The site considered here, on a bacterial DNA-binding transcriptional regulator of the ArsR family, posed a problem of mixed chemistry. Nonpolar valine, leucine and proline side chains lay among serine hydroxyls, exposed backbone and the flexible positive charges of lysine and arginine. A binder had to cover this surface while compensating the polar groups for the water they lost.

The target sequence was: MAKCSDGNDGDAELDRMFRALADGTRRAMVARLANGPASVSQLAEPFGMALPTVVQHLRVLEEARIVSSEKVGRVRTYQLVPDALVPANAWIVAHRRPQERKLDRLGDYLTNQHTQED

The starting minibinder, 66 residues long, was: SEEDIEDLIQAMLDVAKEYEDGGDGYQDAAMDKMIEYLDENPDISDEDPDRAWDEFVKRYKKMKAQ

In silico complex, binder last:
């Protein structure tokens, strides 16, 4: 079954993700959130940015479903969505040169051999 | 609108004054009110959040100076 049946929600999601990541500040925010959740003020401190500016960046990331938020008490905390970057990574890996793809398969084989060996 | 922005500023001040000084908790609580407002008003100008925050900070500092 092809993804081209009525719309292209996978391509639109990928477009949104790459647009969201096409900004150095947003990539740094993703890197920070990879180490754990953070509030708006915690994210803002290393960048020296006004809090509304940080929120605008977070909204772009949230619209792309790269981050999500939840209230803990009265404070909104942001975190990475699990596996959010998988579609972008899959696209990048699928469009590498054949030689580079061979190295990925070797790495996967070696990793799976150690964890699932029977 | 202008009255929606004033309501936002008041909501931010209301949550901020429930906090003790010395932490970042009041800023994050106030910013949560801003985030709720932005979710309800997706067509808002990019300038309005900056103006509201600047006015909130100004009023908050004046309140604490007394």
């Amino acid at each position: 079954m092809a993804k081209c049946s009525d719309g292209n929600d996978g391509d639109a999601e990928l477009d949104r993700m790459f647009r969201a990541l096409a900004d150095g500040t947003r990539r740094a925010m993703v890197a920070r959130l990879a180490n754990g959740p953070a509030s708006v003020s915690q994210l803002a401190e290393p960048f020296g940015m006004a809090l509304p500016t940080v929120v605008q960046h977070l909204r772009v990331l949230e619209e792309a479903r790269i981050v999500s938020s939840e209230k803990v008490g009265r404070v909104r905390t942001y975190q990475l969505v699990p596996d959010a970057l998988v579609p972008a990574n899959a696209w990048i890996v699928a469009h590498r040169r054949p030689q580079e793809r061979k190295l990925d398969r070797l790495g996967d084989y070696l990793t799976n051999q150690h964890t699932q060996e029977d | 609108s202008e009255e929606d922005i004033e309501d936002l500023i008041q909501a931010m001040l209301d949550v901020a004054k429930e906090y003790e000084d010395g932490g970042d908790g009041y800023q994050d609580a106030a910013m949560d009110k801003m985030i709720e407002y932005l979710d309800e008003n997706p067509d808002i100008s990019d300038e309005d959040p900056d103006r509201a925050w600047d006015e909130f900070v100004k009023r908050y500092k004046k309140m604490k100076a007394q």

All structures and changes in binding described here were computed, and none was measured. Each step altered the current lead, the best binder up to that point, beginning with the starting design.

## Step 1: Two aspartates to amides

D46Q/D50N neutralized binder Asp46 in helix 3, which had no stable partner, and Asp50 in helix 4, which grazed target Pro52 and Thr53. Computed binding went down, and the pair was discarded. Gln46 hydrogen-bonded to target Gln56 and the Pro52 backbone, and Asn50 to Thr53. These added bonds did not explain the loss, although removing negative charge near a basic site may have contributed.

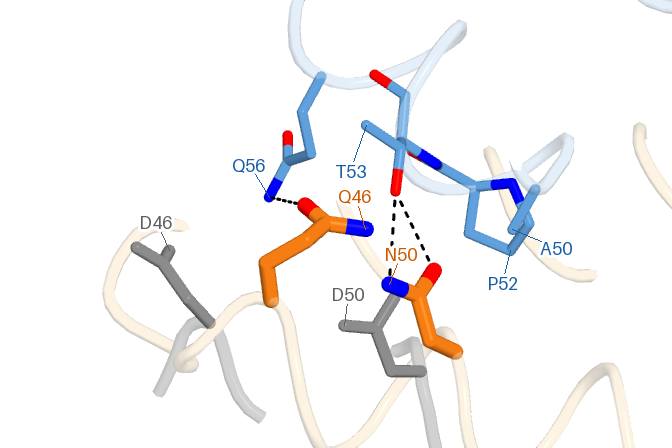
D46Q/D50N beside target Pro52, Thr53 and Gln56, with old side chains in gray, new ones in orange and target residues in blue. Here and below, any dashes link polar atoms that lie close in one sampled model; the text counts only contacts that most of the models share.

## Step 2: Helix 2 and the preceding loop

Y19W/D28T/E36D/L38Q changed the binder's loop residue Tyr19, which brushed target Arg74, and three residues of helix 2. Of these, Asp28 hydrogen-bonded to target Ser39, Ser41 and the backbone of Val40 and Ser41, while resting against Val75. Glu36 formed a salt bridge with target Lys71, and Leu38 met target Arg59 through packing and a backbone hydrogen bond.

The set was predicted to be strongly deleterious, and no reliable complex was obtained. Threonine lacks the carboxylate that made Asp28's hydrogen bonds, which was one plausible cause.

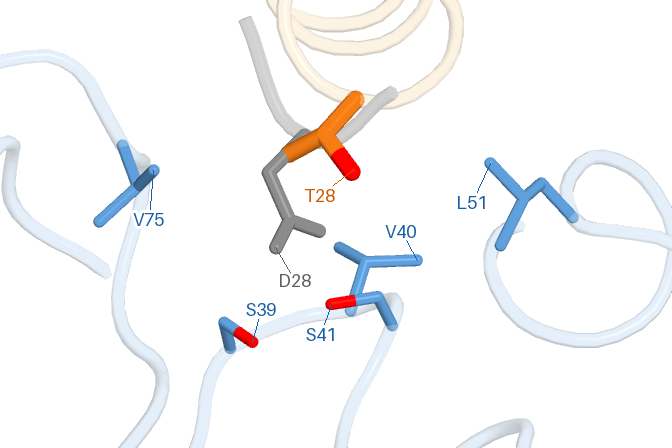
D28T with target Ser39, Val40, Ser41 and Val75.

## Step 3: Exchanging polar and nonpolar groups

D24S/D28I/I35S/D50M replaced binder Asp28 at the target serines, Asp50 near target Pro52, and two more helix 2 residues. Asp24 lay near the like charge of target Glu45, and Ile35 rested on target Val55 and Arg76. Computed binding fell sharply, leaving the binder's placement uncertain. Any relief of repulsion was probably outweighed by losing both polar and nonpolar contacts.

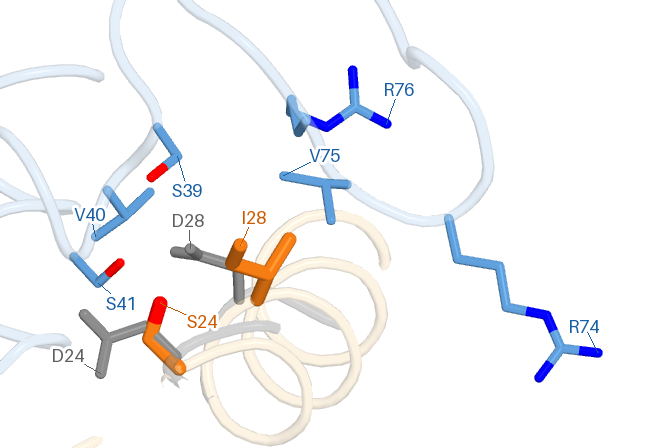
D28I/D24S laid onto the earlier design's pose, with target Ser39, Val40 and Ser41.

## Step 4: Aromatic rings along helix 2

D28W/A29D/D32Q/I35Y put rings in place of binder Asp28 and Ile35, opposite target Ser41 and Val55. It also replaced Ala29, which skimmed target Arg74, and Asp32, which formed salt bridges with target Lys71 and Arg76. The combination was predicted to weaken binding greatly. No dependable arrangement emerged, perhaps because the rings crowded the interface just as charge pairs were removed.

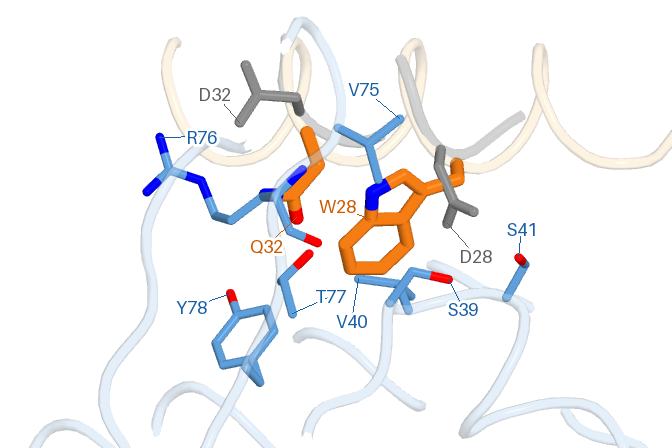
D28W/D32Q laid onto the earlier design's pose, with target Ser39, Ser41, Val75 and Arg76.

## Step 5: Amides at positions 28 and 38

D28N/L38Q altered the binder's contacts with the target serines and Arg59, respectively. The pair was predicted to be deleterious. Asn28 still bonded to target Ser41 but no longer to Ser39 or the Val40 backbone. Gln38 lay against target Arg59 without the backbone bond, and binder Asp24 gained contact with target Ser41. Asparagine resembles aspartate in shape but is neutral and swaps an acceptor for a donor, which probably thinned the network.

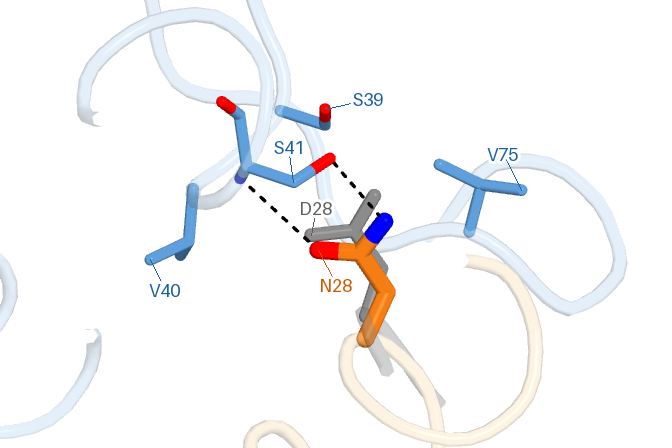
D28N among target Ser39, Val40, Ser41 and Val75.

## Step 6: Adjacent hydrophobic residues

D28L/A29W replaced the binder's serine-bound Asp28 and its neighbor Ala29, at the edge of target Arg74. Predicted binding dropped steeply, and the complex could not be modelled with confidence. Leucine's side chain cannot hydrogen-bond, so it may have left the target's donors unsatisfied, although tryptophan's bulk could also have interfered.

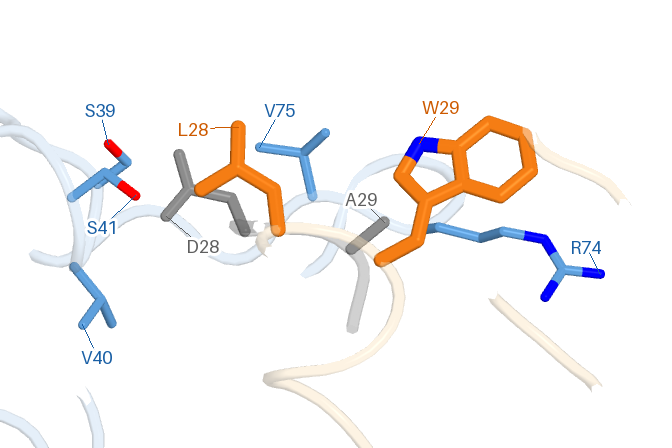
D28L/A29W near target Ser39, Ser41 and Arg74.

## Step 7: Partners of the basic residues

E18F/Q27D/E36G/L38F removed the salt bridges from binder Glu18, in helix 1, to target Arg74 and from Glu36 to target Lys71. It also changed Gln27, which lightly touched target Ser41 and Leu51, and Leu38, beside target Arg59. A large loss of computed binding followed, with no trustworthy pose. Keeping binder Asp28 was evidently insufficient, possibly because the flanking charge pairs also mattered.

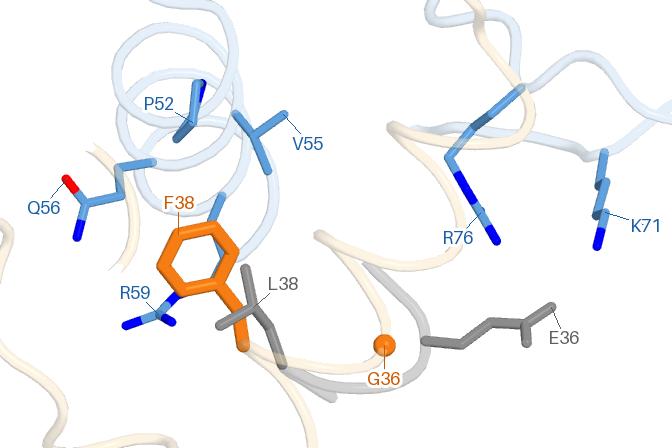
L38F/E36G with target Arg59, Lys71 and Arg76.

## Step 8: Longer acids and altered rings

D28E/A29W/D32E/W53F lengthened the binder acids facing the target's serines and its Lys71 and Arg76, and enlarged Ala29 near target Arg74. It also shrank Trp53 of helix 4, which covered target Leu51 and Pro52. These changes were predicted to be severely deleterious, and the binding geometry was unresolved. Because charge was conserved, side-chain reach or size was the likelier problem.

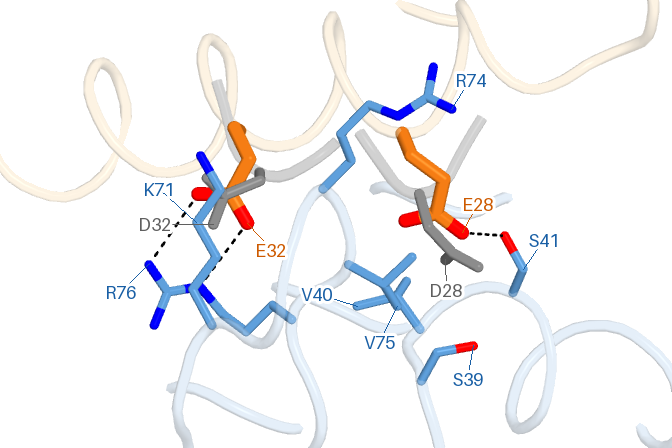
D28E/D32E with target Ser39, Ser41, Lys71 and Arg76.

## Step 9: Positive charges on helix 2

Y19F/G25S/I35K/D39R replaced binder Ile35, on target Val55 and Arg76, and Asp39, paired with target Arg59. Binder Tyr19 and Gly25 had only glancing contacts, with target Arg74 and Val75. Computed binding went far down, and the starting design remained the current lead. No convincing complex formed, plausibly because the new cations faced the target's arginines.

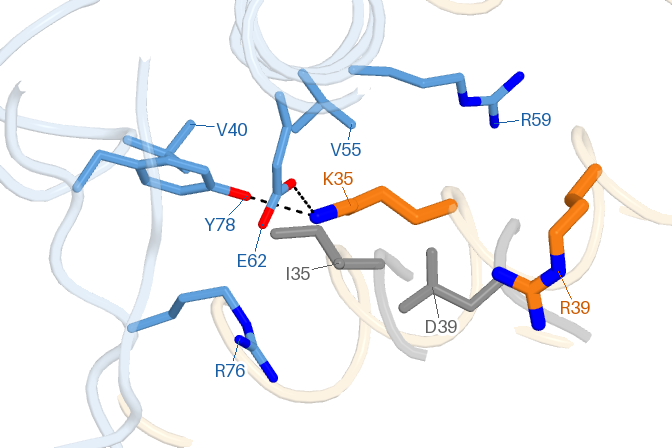
I35K/D39R near target Val55, Arg59 and Arg76.

## Step 10: Changes across three helices

D32S/L38Q/D46Q/A52I replaced binder Asp32, paired with target Lys71 and Arg76, and Leu38, against target Arg59. Neither Asp46 nor Ala52, in helix 4, had a steady partner. The set was predicted to strengthen binding, and all four changes entered the current lead.

Ser32 hydrogen-bonded to the backbone of target Arg74 and Arg76 and lay against Val75, while Gln38 bonded to target Arg59. Gln46 and Ile52 made no lasting contact. A short hydroxyl meeting ordered backbone may have been worth more than salt bridges to mobile side chains. No change was isolated, however, and both L38Q and D46Q had appeared in deleterious sets.

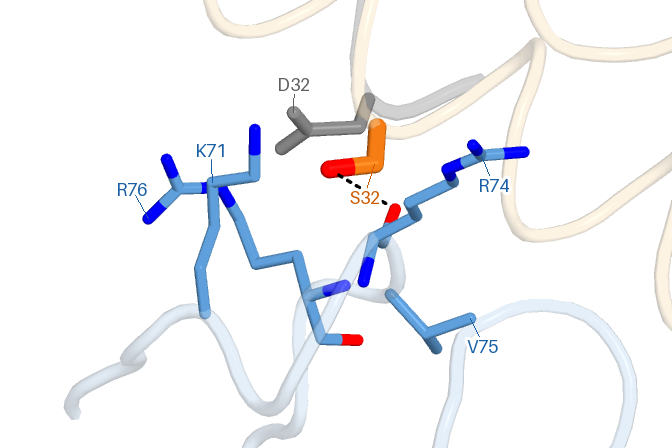
D32S beside target Lys71, Arg74, Val75 and Arg76.

## Step 11: Charge reversal at position 28

D24F/D28K/A29Y/I35V changed binder Asp28 at the target serines, Ile35 on target Val55 and Arg76, and the largely unengaged Asp24 and Ala29. The predicted effect was strongly deleterious. The binder adopted a different pose, with Phe24 on target Trp91 and Lys28 on target Phe18 and Ile92. These contacts probably reflected displacement from the original site, whose hydrogen-bond donors would not suit lysine.

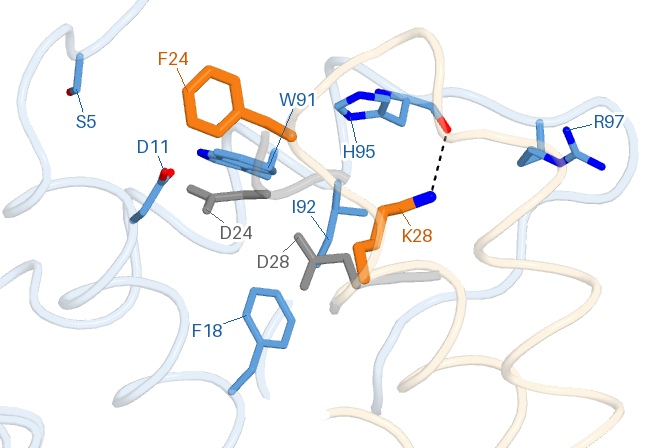
D28K/D24F with the old binder laid onto the new pose, near target Phe18, Trp91 and Ile92.

## Step 12: Leucines in helix 4

D50L/W53L replaced binder Asp50, at the fringe of target Pro52 and Thr53, and Trp53, over target Leu51 and Pro52. Computed binding decreased greatly. Both leucines nevertheless touched target Pro52, and Leu53 also reached Leu51, so the contacts alone gave no explanation. Leucine may have been a poor substitute for the broad indole ring, or Asp50's charge may have mattered.

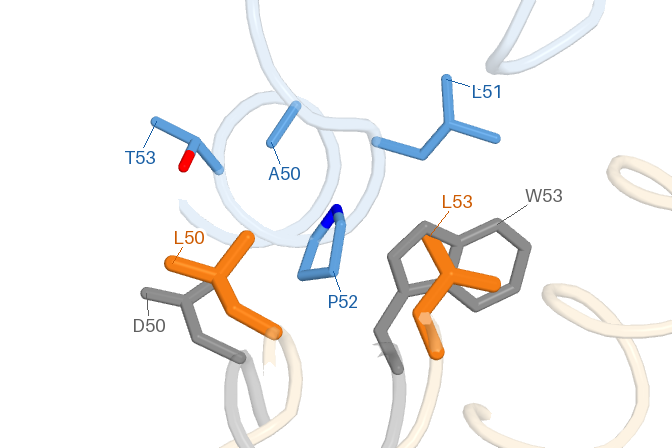
W53L/D50L against target Leu51, Pro52 and Thr53.

## Step 13: Larger side chains in helices 1 and 2

V15K/D28H/S32E/I35W enlarged binder Val15, which grazed target Arg74, along with Asp28, Ser32 and Ile35, which met the target's serines, backbone and Val55, respectively. Binding was predicted to weaken drastically, and no pose was credible. Crowding along helix 2 was a likely cause, perhaps compounded by placing lysine near an arginine.

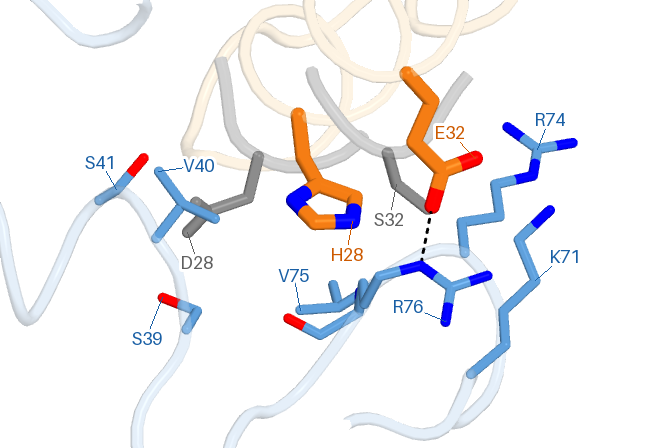
D28H/S32E with target Ser39, Ser41, Arg74 and Arg76.

## Step 14: Two salt bridges

E18L/D39E changed the binder's acidic partners for target Arg74 and Arg59. The pair was predicted to be neutral and was not retained. Leu18 and binder Tyr19 lay against target Arg74, while Glu39 paired with target Arg76 instead of Arg59. Nonpolar contact and a new charge pair apparently offset what was lost.

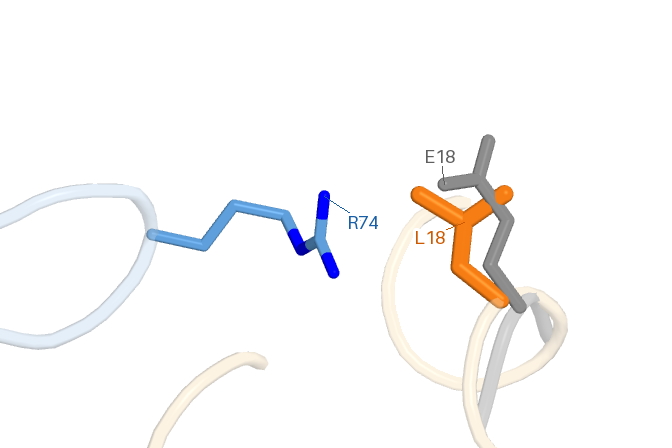
E18L beside target Arg74.

## Step 15: The loop before helix 2

E20P/G23D altered two binder loop residues that had no persistent contact with the target. The changes were predicted to be beneficial, and both joined the current lead. Neither new residue engaged the target, although binder Glu18 gained packing against target Arg74. Adding proline and removing glycine both restrict backbone motion, so a stiffer loop may have helped position the helices.

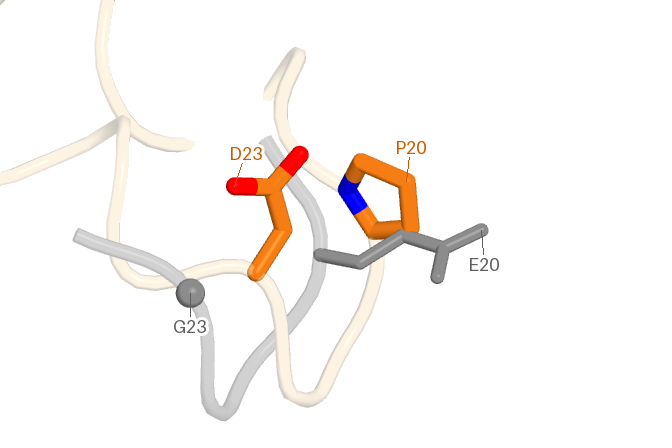
E20P/G23D in the binder, with no target residue close enough to be drawn.

## Step 16: A glycine and a proline

G25K/P49S replaced binder Gly25 in helix 2, by then without a steady partner, and Pro49 in helix 4, which rested on target Pro52. Computed binding was essentially unchanged, so the current lead stood. Lys25 found no partner, and Ser49 only brushed target Pro52. Binder Ile35 and Gln46 gained contacts with target Arg59 and Gln56, while binder Glu18 and Ser32 lost some with target Arg74, Val75 and Arg76. These shifts may have cancelled.

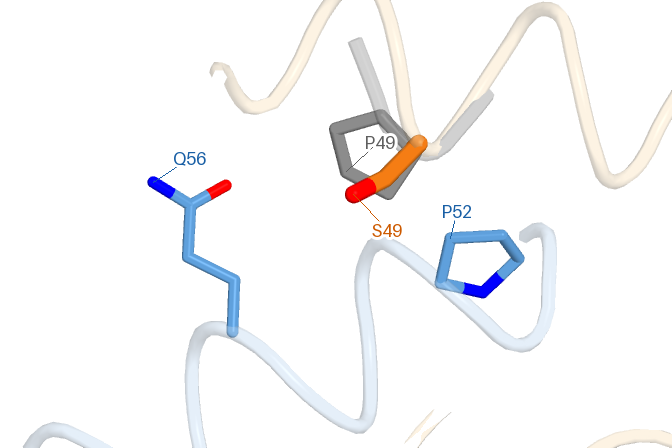
P49S near target Pro52 and Gln56.

## The resulting design and what the predictions favored

The best design came from step 15, carried E20P/G23D/D32S/L38Q/D46Q/A52I, and was predicted to bind far more strongly than the starting design.

Its sequence was: SEEDIEDLIQAMLDVAKEYPDGDDGYQDAAMSKMIEYQDENPDISQEDPDRIWDEFVKRYKKMKAQ

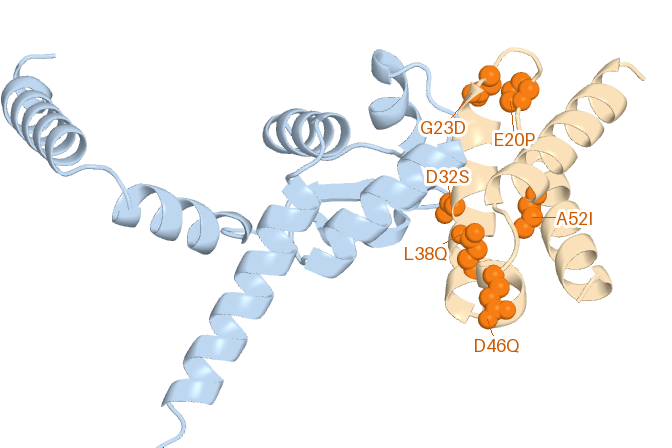
The whole final complex, with the target in pale blue, the binder in pale orange and side chains that differ from the start as orange spheres.

The predictions favored an interface built on binder helix 2, with a short carboxylate, Asp28, facing target Ser39 and Ser41. Every set replacing it lowered computed binding, least with asparagine, although it was never changed alone. The preferred designs also had a small hydroxyl at position 32 for the backbone of target Arg74 and Arg76.

Nonpolar contact came from binder Met31, never varied, on target Val40, Leu51, Pro52 and Val55, from a medium-sized aliphatic residue, Ile35, on target Val55 and Arg76, and from a broad aromatic, Trp53, on target Leu51 and Pro52. Around these, acidic or polar binder residues met the target's cations: Glu36 at Lys71, Gln38 and Asp39 at Arg59, and Glu18 at Arg74. Binder positions 18, 39 and 49 tolerated some variation, and the loop was favored with Pro20 and Asp23 together.

With the caution that changes always came in groups, the predictions argued against replacing Asp28, putting long side chains at position 32 or polar or aromatic ones at 35, trading Asp50 and Trp53 for leucines, and facing the target's arginines with positive charge.